# A minibinder against a Paracoccaceae endonuclease domain-containing protein

The target is an endonuclease domain-containing protein from Paracoccaceae.

Target sequence: MQQTDLSKSRARHMRKEITPAERALWSVLRNLRFKGLKVRRQVPIGPYIADFYCADHRLIIEADGSGHGSPRDAQRDQWLATQGFRVLRLWNQEVLTNLPGCLATITCHTPEH

Starting binder: QDKPLTPKQRVWFIVLVMFFAGDDPRKARQAIREIRQAKTQREAFRALEKYMPKKDVRDIRRLFRMQFPGQ

In silico complex, binder last:
């Protein structure tokens, strides 16, 4: 069951098409655009794949369309926290309608030194 | 038609310029100065084109259409 669950999770993620919210976030996060920080997309971390990852802050940024705290999301976030990662979830609708607000939120999680 | 630049759109442009500029404040300040005085969306994009790489302006145009559909 663990092998099947991991394989299913990775297969689902690999087949997932980029959403408009993810495209918008990537447009502002790629190429060191955000504060000169390197942000990677679709990063494998243990059994999970992070939407966006900033290694300098161990920060995972997730565009969240379901947003309702599924048991899998809670288990994923808890495991990531035990590994020292911080997870910032941004609602897709907020990304699409208030990108500056989302950028301010990310800034709060990426303090200078 | 050259649509007016709304206050929300002006702030949106200023924030985007600040983040796309990264650590190069001189061109960002110049673009922001012109965006503050822009009256139309076209004028705001001309300020971006003057001070920012073409690829960044292209990305900002796409983002603008997503954030302000139908405008």
């Amino acid at each position: 069951m663990q092998q099947t669950d991991l394989s299913k999770s990775r297969a689902r993620h690999m087949r997932k098409e980029i959403t408009p919210a993810e495209r918008a976030l990537w447009s502002v996060l790629r190429n060191l655009r955000f504060k000169g920080l390197k942000v990677r997309r679709q990063v494998p971390i243990g059994p999970y794949i992070a939407d966006f990852y900033c290694a300098d802050h161990r920060l995972i940024i997730e565009a969240d369309g379901s947003g309702h705290g599924s048991p899998r999301d809670a288990q994923r976030d808890q495991w990531l926290a035990t590994q020292g990662f911080r997870v910032l979830r941004l609602w897709n609708q907020e990304v699409l309608t208030n990108l500056p607000g989302c950028l301010a939120t990310i800034t709060c999680h990426t303090p200078e030194h | 038609q050259d649509k007016p630049l709304t206050p929300k759109q002006r702030v949106w442009f200023i924030v985007l310029v600040m983040f796309f500029a990264g650590d190069d404040p001189r061109k960002a300040r110049q673009a922001i100065r012109e965006i503050r005085q822009a009256k139309t969306q076209r004028e705001a994009f001309r300020a971006l084109e003057k001070y920012m790489p073409k690829k960044d302006v292209r990305d900002i145009r796409r983002l603008f259409r997503m954030q302000f559909p139908g405008q």

All structures and binding outcomes here are computer predictions, not measurements.

## Helix 4 at the target's R33

The first variant changes D to P at position 56, in the binder's fourth helix, where the aspartate forms a salt bridge with the target's R33. The modelled interaction gets much weaker, and no reliable bound arrangement emerges. Proline removes the charge and a backbone hydrogen-bond donor, so it probably disturbs the helix as well as the bridge.

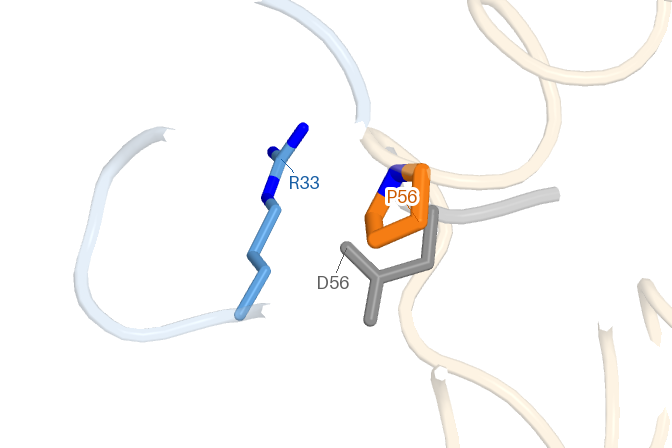
D to P at position 56 beside the target's R33, with the old side chain gray, the new one orange and target residues blue. These views use one predicted model apiece and draw its polar contacts as dashes; the discussion ignores those that don't recur across predictions.

The next variant trades the same salt-bridging aspartate for a hydrocarbon, D to L at position 56. This is predicted to boost binding and becomes the baseline. L56 packs against R33, while on helix 1 the binder's F19 gains the target's A104 and F20 gains F34 and L103. Arginine has a long aliphatic stem, and leaning on it may seat the binder more snugly.

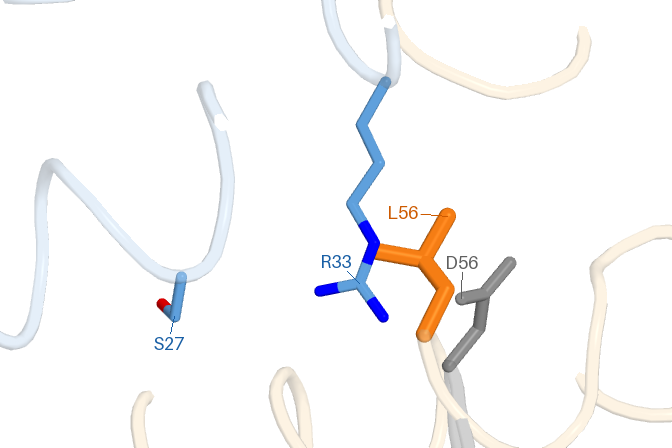
D to L at position 56, with the target's S27 and R33.

Changing L to A at position 56 shortens the side chain resting on R33. The modelled interaction weakens, and leucine stays. Alanine hardly reaches the arginine, and the new helix 1 contacts disappear, suggesting that leucine's benefit depends on its reach.

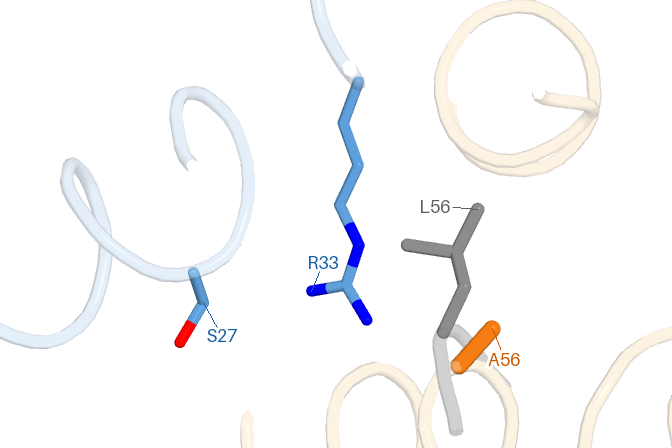
L to A at position 56, near the target's S27 and R33.

## Along helix 4: positions 66 and 59

The binder's M66 lies against the target's P20 and A24. Changing M to K at position 66 is predicted to diminish binding sharply. Lysine leaves both partners and only grazes the target's L96. A positive charge is probably unwelcome among these nonpolar residues, particularly with the target's R23 nearby.

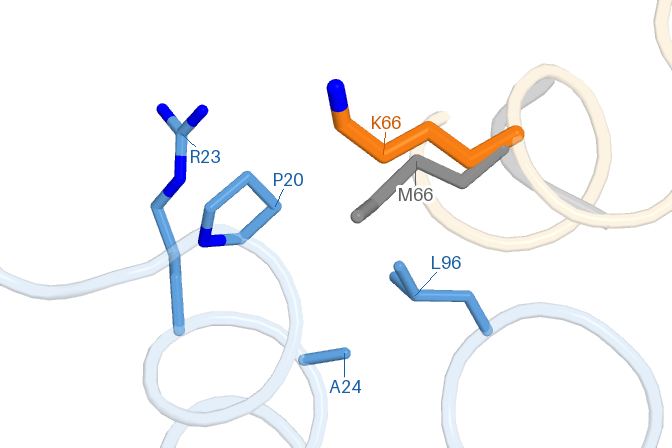
M to K at position 66, among the target's P20, R23, A24 and L96.

The binder's D59 touches the target's S27 and forms salt bridges with both R30 and R33. With D to M at position 59, the modelled interaction gets weaker, so aspartate is retained. Methionine packs on the target's S27 and V28, but both bridges go, as does the contact between L56 and R33. The added packing apparently cannot repay the lost charge pairing.

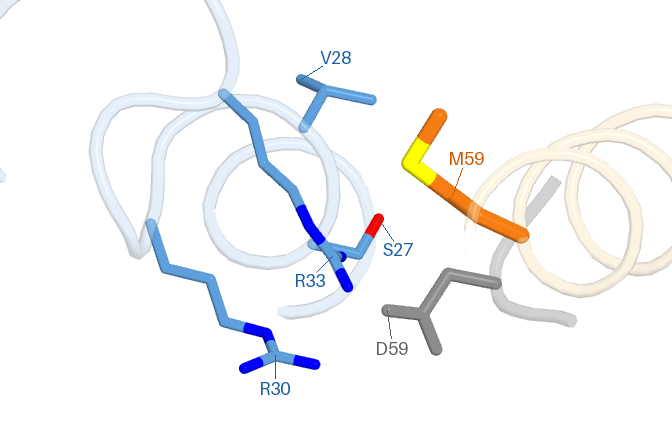
D to M at position 59, with the target's S27, V28, R30 and R33.

Next comes M to V at position 66, again replacing the methionine that covers the target's P20 and A24. The modelled interaction gets stronger, and V66 is carried forward alongside L56. Valine gives up those contacts and packs against the target's L96. A compact nonpolar group seems to suit this spot better than a long, flexible one.

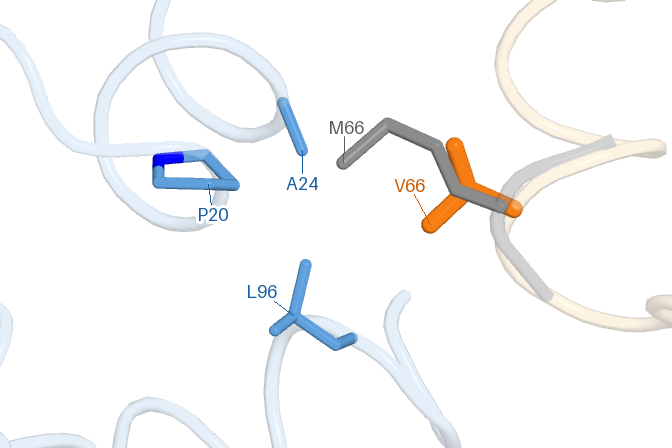
M to V at position 66, with the target's P20, A24 and L96.

## Helix 1's position 19 and the arginine pair

On helix 1, the binder's F19 sits against the target's F34, L103 and A104. Changing F to W at position 19 is predicted to diminish binding greatly. Tryptophan keeps F34 but swaps the other two for K35 and T107, while the binder's Q67 loses its packing on the target's T97 and L99. In this background, the larger ring may be displacing the binder.

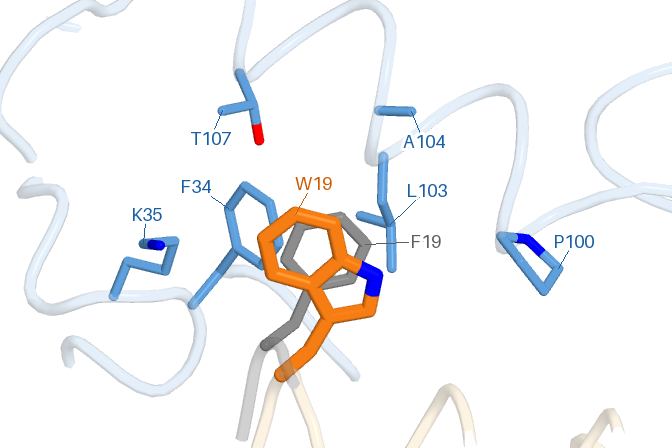
F to W at position 19, with the target's F34, K35, P100, L103, A104 and T107.

L to D at position 56 puts the original aspartate in place of the leucine packed on R33. The modelled interaction becomes far weaker, and the baseline holds. The salt bridge returns and the binder's L63 picks up the target's S27, but F19 loses A104 and F20 loses F34 and L103. With phenylalanine at 19, the bridge seems a poor exchange for that helix 1 packing.

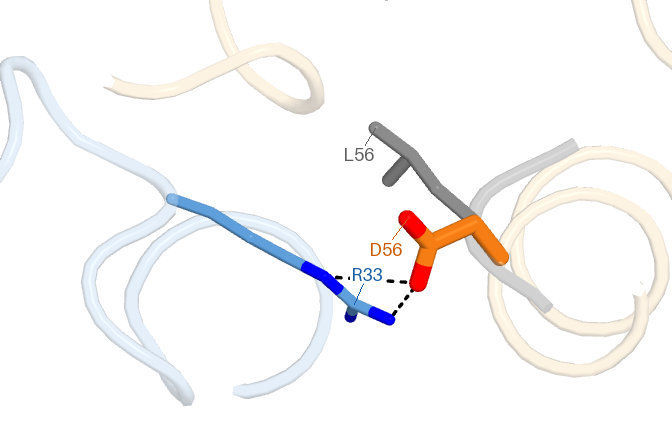
L to D at position 56, facing the target's R33.

D to L at position 59 removes the carboxylate that sits by the target's S27 and bridges R30 and R33. Predicted binding falls steeply, with no dependable placement of the binder. As with methionine, the likely cost is leaving two arginines without their shared counter-charge.

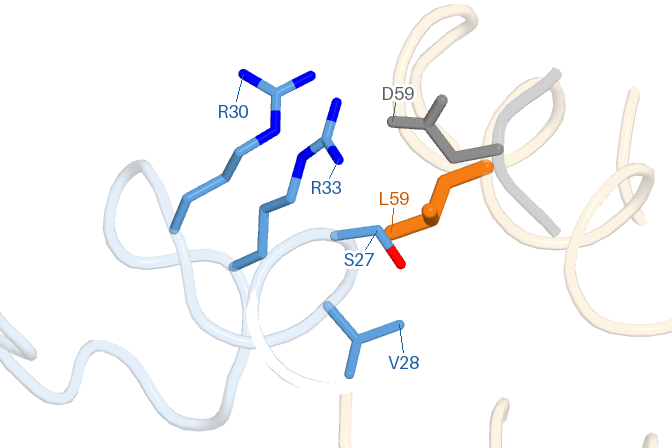
D to L at position 59, overlaid on the earlier design's pose, with the target's S27, V28, R30 and R33.

One variant combines L to S at position 56 with D to T at position 59, replacing both the packing on R33 and the bridges to R30 and R33. The modelled interaction gets much weaker, and the complex is too uncertain to read contacts from. Small hydroxyl side chains supply neither bulk nor charge, although the two effects cannot be separated here.

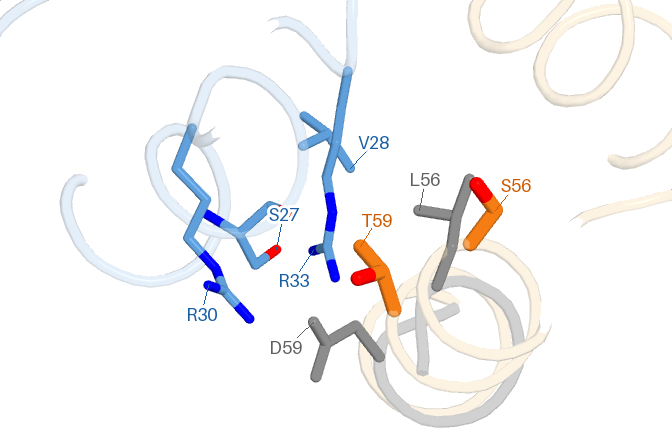
L to S at position 56 and D to T at position 59, overlaid on the earlier pose, with the target's S27, V28, R30 and R33.

Another pairs F to W at position 19 with L to D at position 56. The outgoing phenylalanine touches the target's F34, L103 and A104, and the leucine touches R33. Together the changes are predicted to boost binding, giving a new baseline with W19, D56 and V66.

W19 now hydrogen-bonds to the backbone of the target's V28 and packs against V28, F34, L103 and I106. D56 bridges R33, and L63 gains S27, while F20 lets go of F34 and L103 and D59 of S27. Each change alone was strongly unfavorable on the same baseline, so the gain belongs to the pair. Perhaps aspartate at 56 lets the binder settle where the indole can fill the hydrophobic patch and satisfy its NH, a donor that phenylalanine lacks.

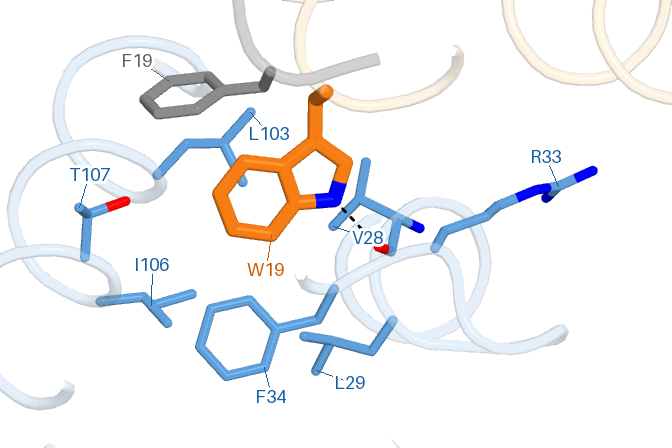
F to W at position 19, with the target's V28, L29, R33, F34, L103, I106 and T107.

The following variant changes K to Y at position 55 and D to Y at position 59. The binder's K55 only brushes the target's N31 and R33, whereas D59 holds its two salt bridges. The modelled interaction weakens greatly, leaving no trustworthy pose. Losing D59 would fit the other results there, but the tyrosine at 55 may contribute too.

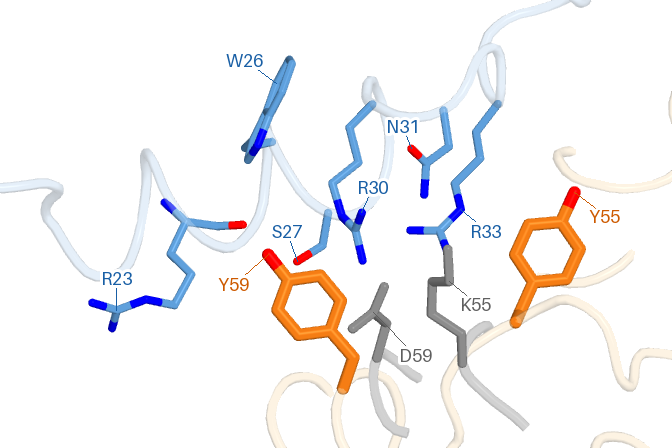
K to Y at position 55 and D to Y at position 59, overlaid on the earlier pose, with the target's R23, W26, S27, R30, N31 and R33.

## Around the target's P100 and R23

The binder's V15, on helix 1, packs against the target's P100. Changing V to A at position 15 is predicted to diminish binding severely, and the binder finds no convincing position. Removing two methyl groups probably leaves a gap against the proline ring.

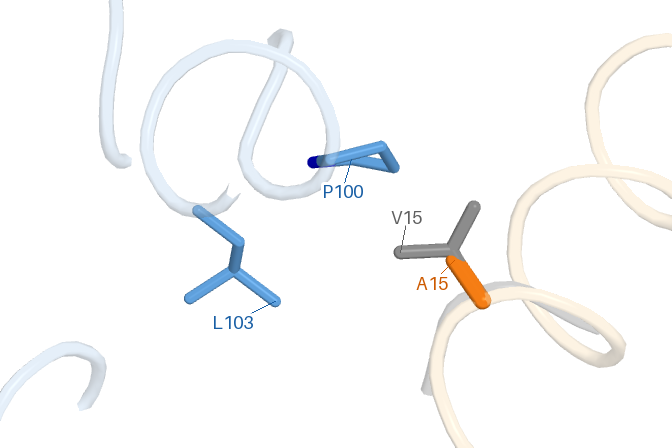
V to A at position 15, overlaid on the earlier pose, with the target's P100 and L103.

L to P at position 16 comes together with R to W at position 62. The binder's L16 lightly touches the target's V28, L99, P100 and L103, and R62 lies near the like-charged R23. The modelled interaction gets far weaker, without a credible complex. Proline within helix 1 is a plausible cause, but this pairing cannot show whether removing the charge at 62 helps or hurts.

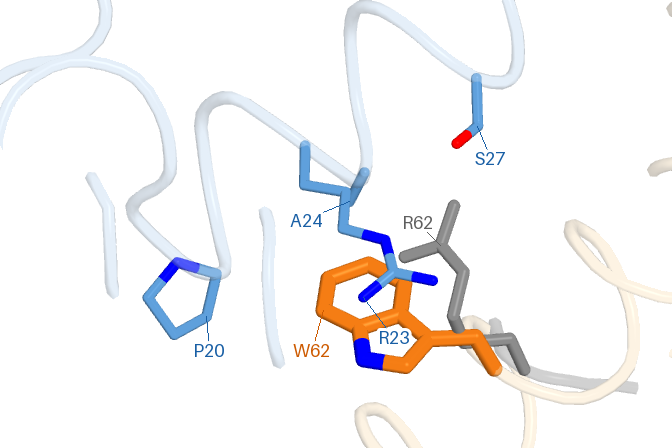
R to W at position 62, with the target's P20, R23, A24 and S27.

## Back at the target's R30 and R33

D to S at position 59 replaces the aspartate bridging both arginines with a small, neutral, polar residue. Predicted binding drops sharply, and no pose is well supported. Polarity alone appears insufficient, which again points to the negative charge.

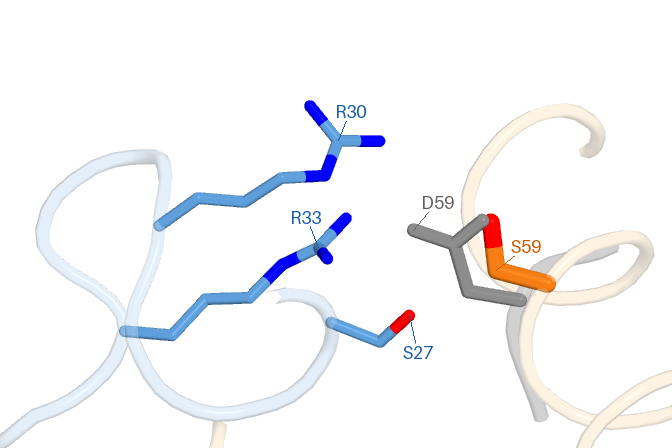
D to S at position 59, overlaid on the earlier pose, with the target's S27, R30 and R33.

D to H at position 56 replaces the other aspartate paired with R33. The modelled interaction is much weaker and the binder's placement unresolved, so the baseline stands. Mostly neutral histidine presumably offers neither aspartate's salt bridge nor leucine's aliphatic packing.

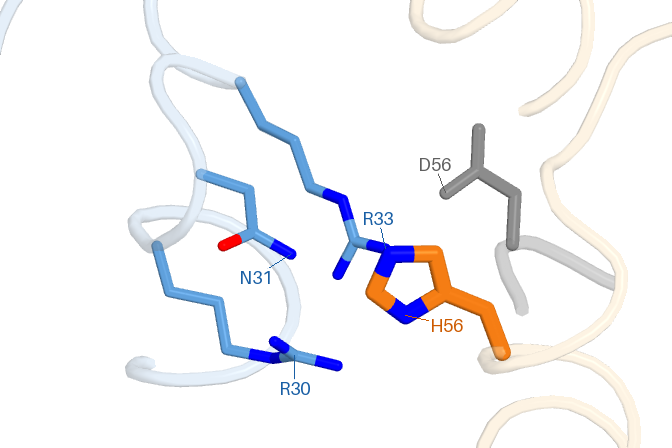
D to H at position 56, overlaid on the earlier pose, with the target's R30, N31 and R33.

## The whole interface

The best design is the variant with W19, D56 and V66: QDKPLTPKQRVWFIVLVMWFAGDDPRKARQAIREIRQAKTQREAFRALEKYMPKKDVRDIRRLFRVQFPGQ

It differs from the start only by F to W at position 19 and M to V at position 66. Its predicted binding is far stronger, and its interface is modelled with confidence.

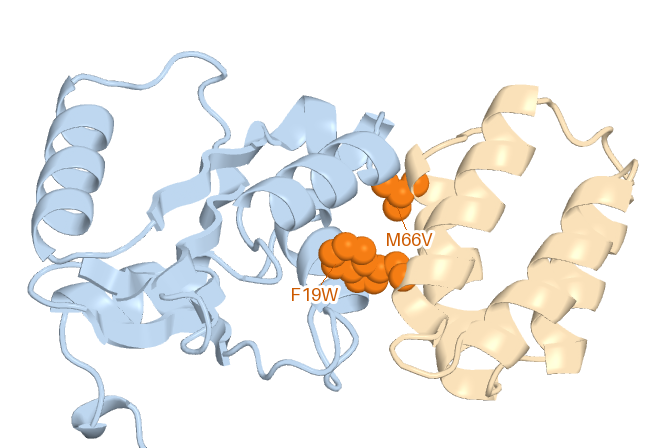
The final complex, target pale blue and binder pale orange, with side chains that differ from the start as orange spheres.

The predictions favor a hydrophobic helix 1 face. The binder's W12 and V15 cover the target's P100, F20 rests on V28 and R33, and W19 fills the patch of V28, F34, L103 and I106 while hydrogen-bonding to the backbone.

On helix 4, they favor aspartate at 59 between the target's R30 and R33, and a compact nonpolar valine at 66 against L96. The binder's L63 packs on A24, S27 and L99, and Q67 hydrogen-bonds to the backbone of V95, L96 and L99, though neither was varied, nor were W12 and F20. Positions 19 and 56 are best chosen together: phenylalanine with leucine or, better still, tryptophan with aspartate.

The models argue against losing the charge at 59, shrinking V15, putting lysine at 66, using alanine or histidine at 56, and introducing proline into the contacting helices.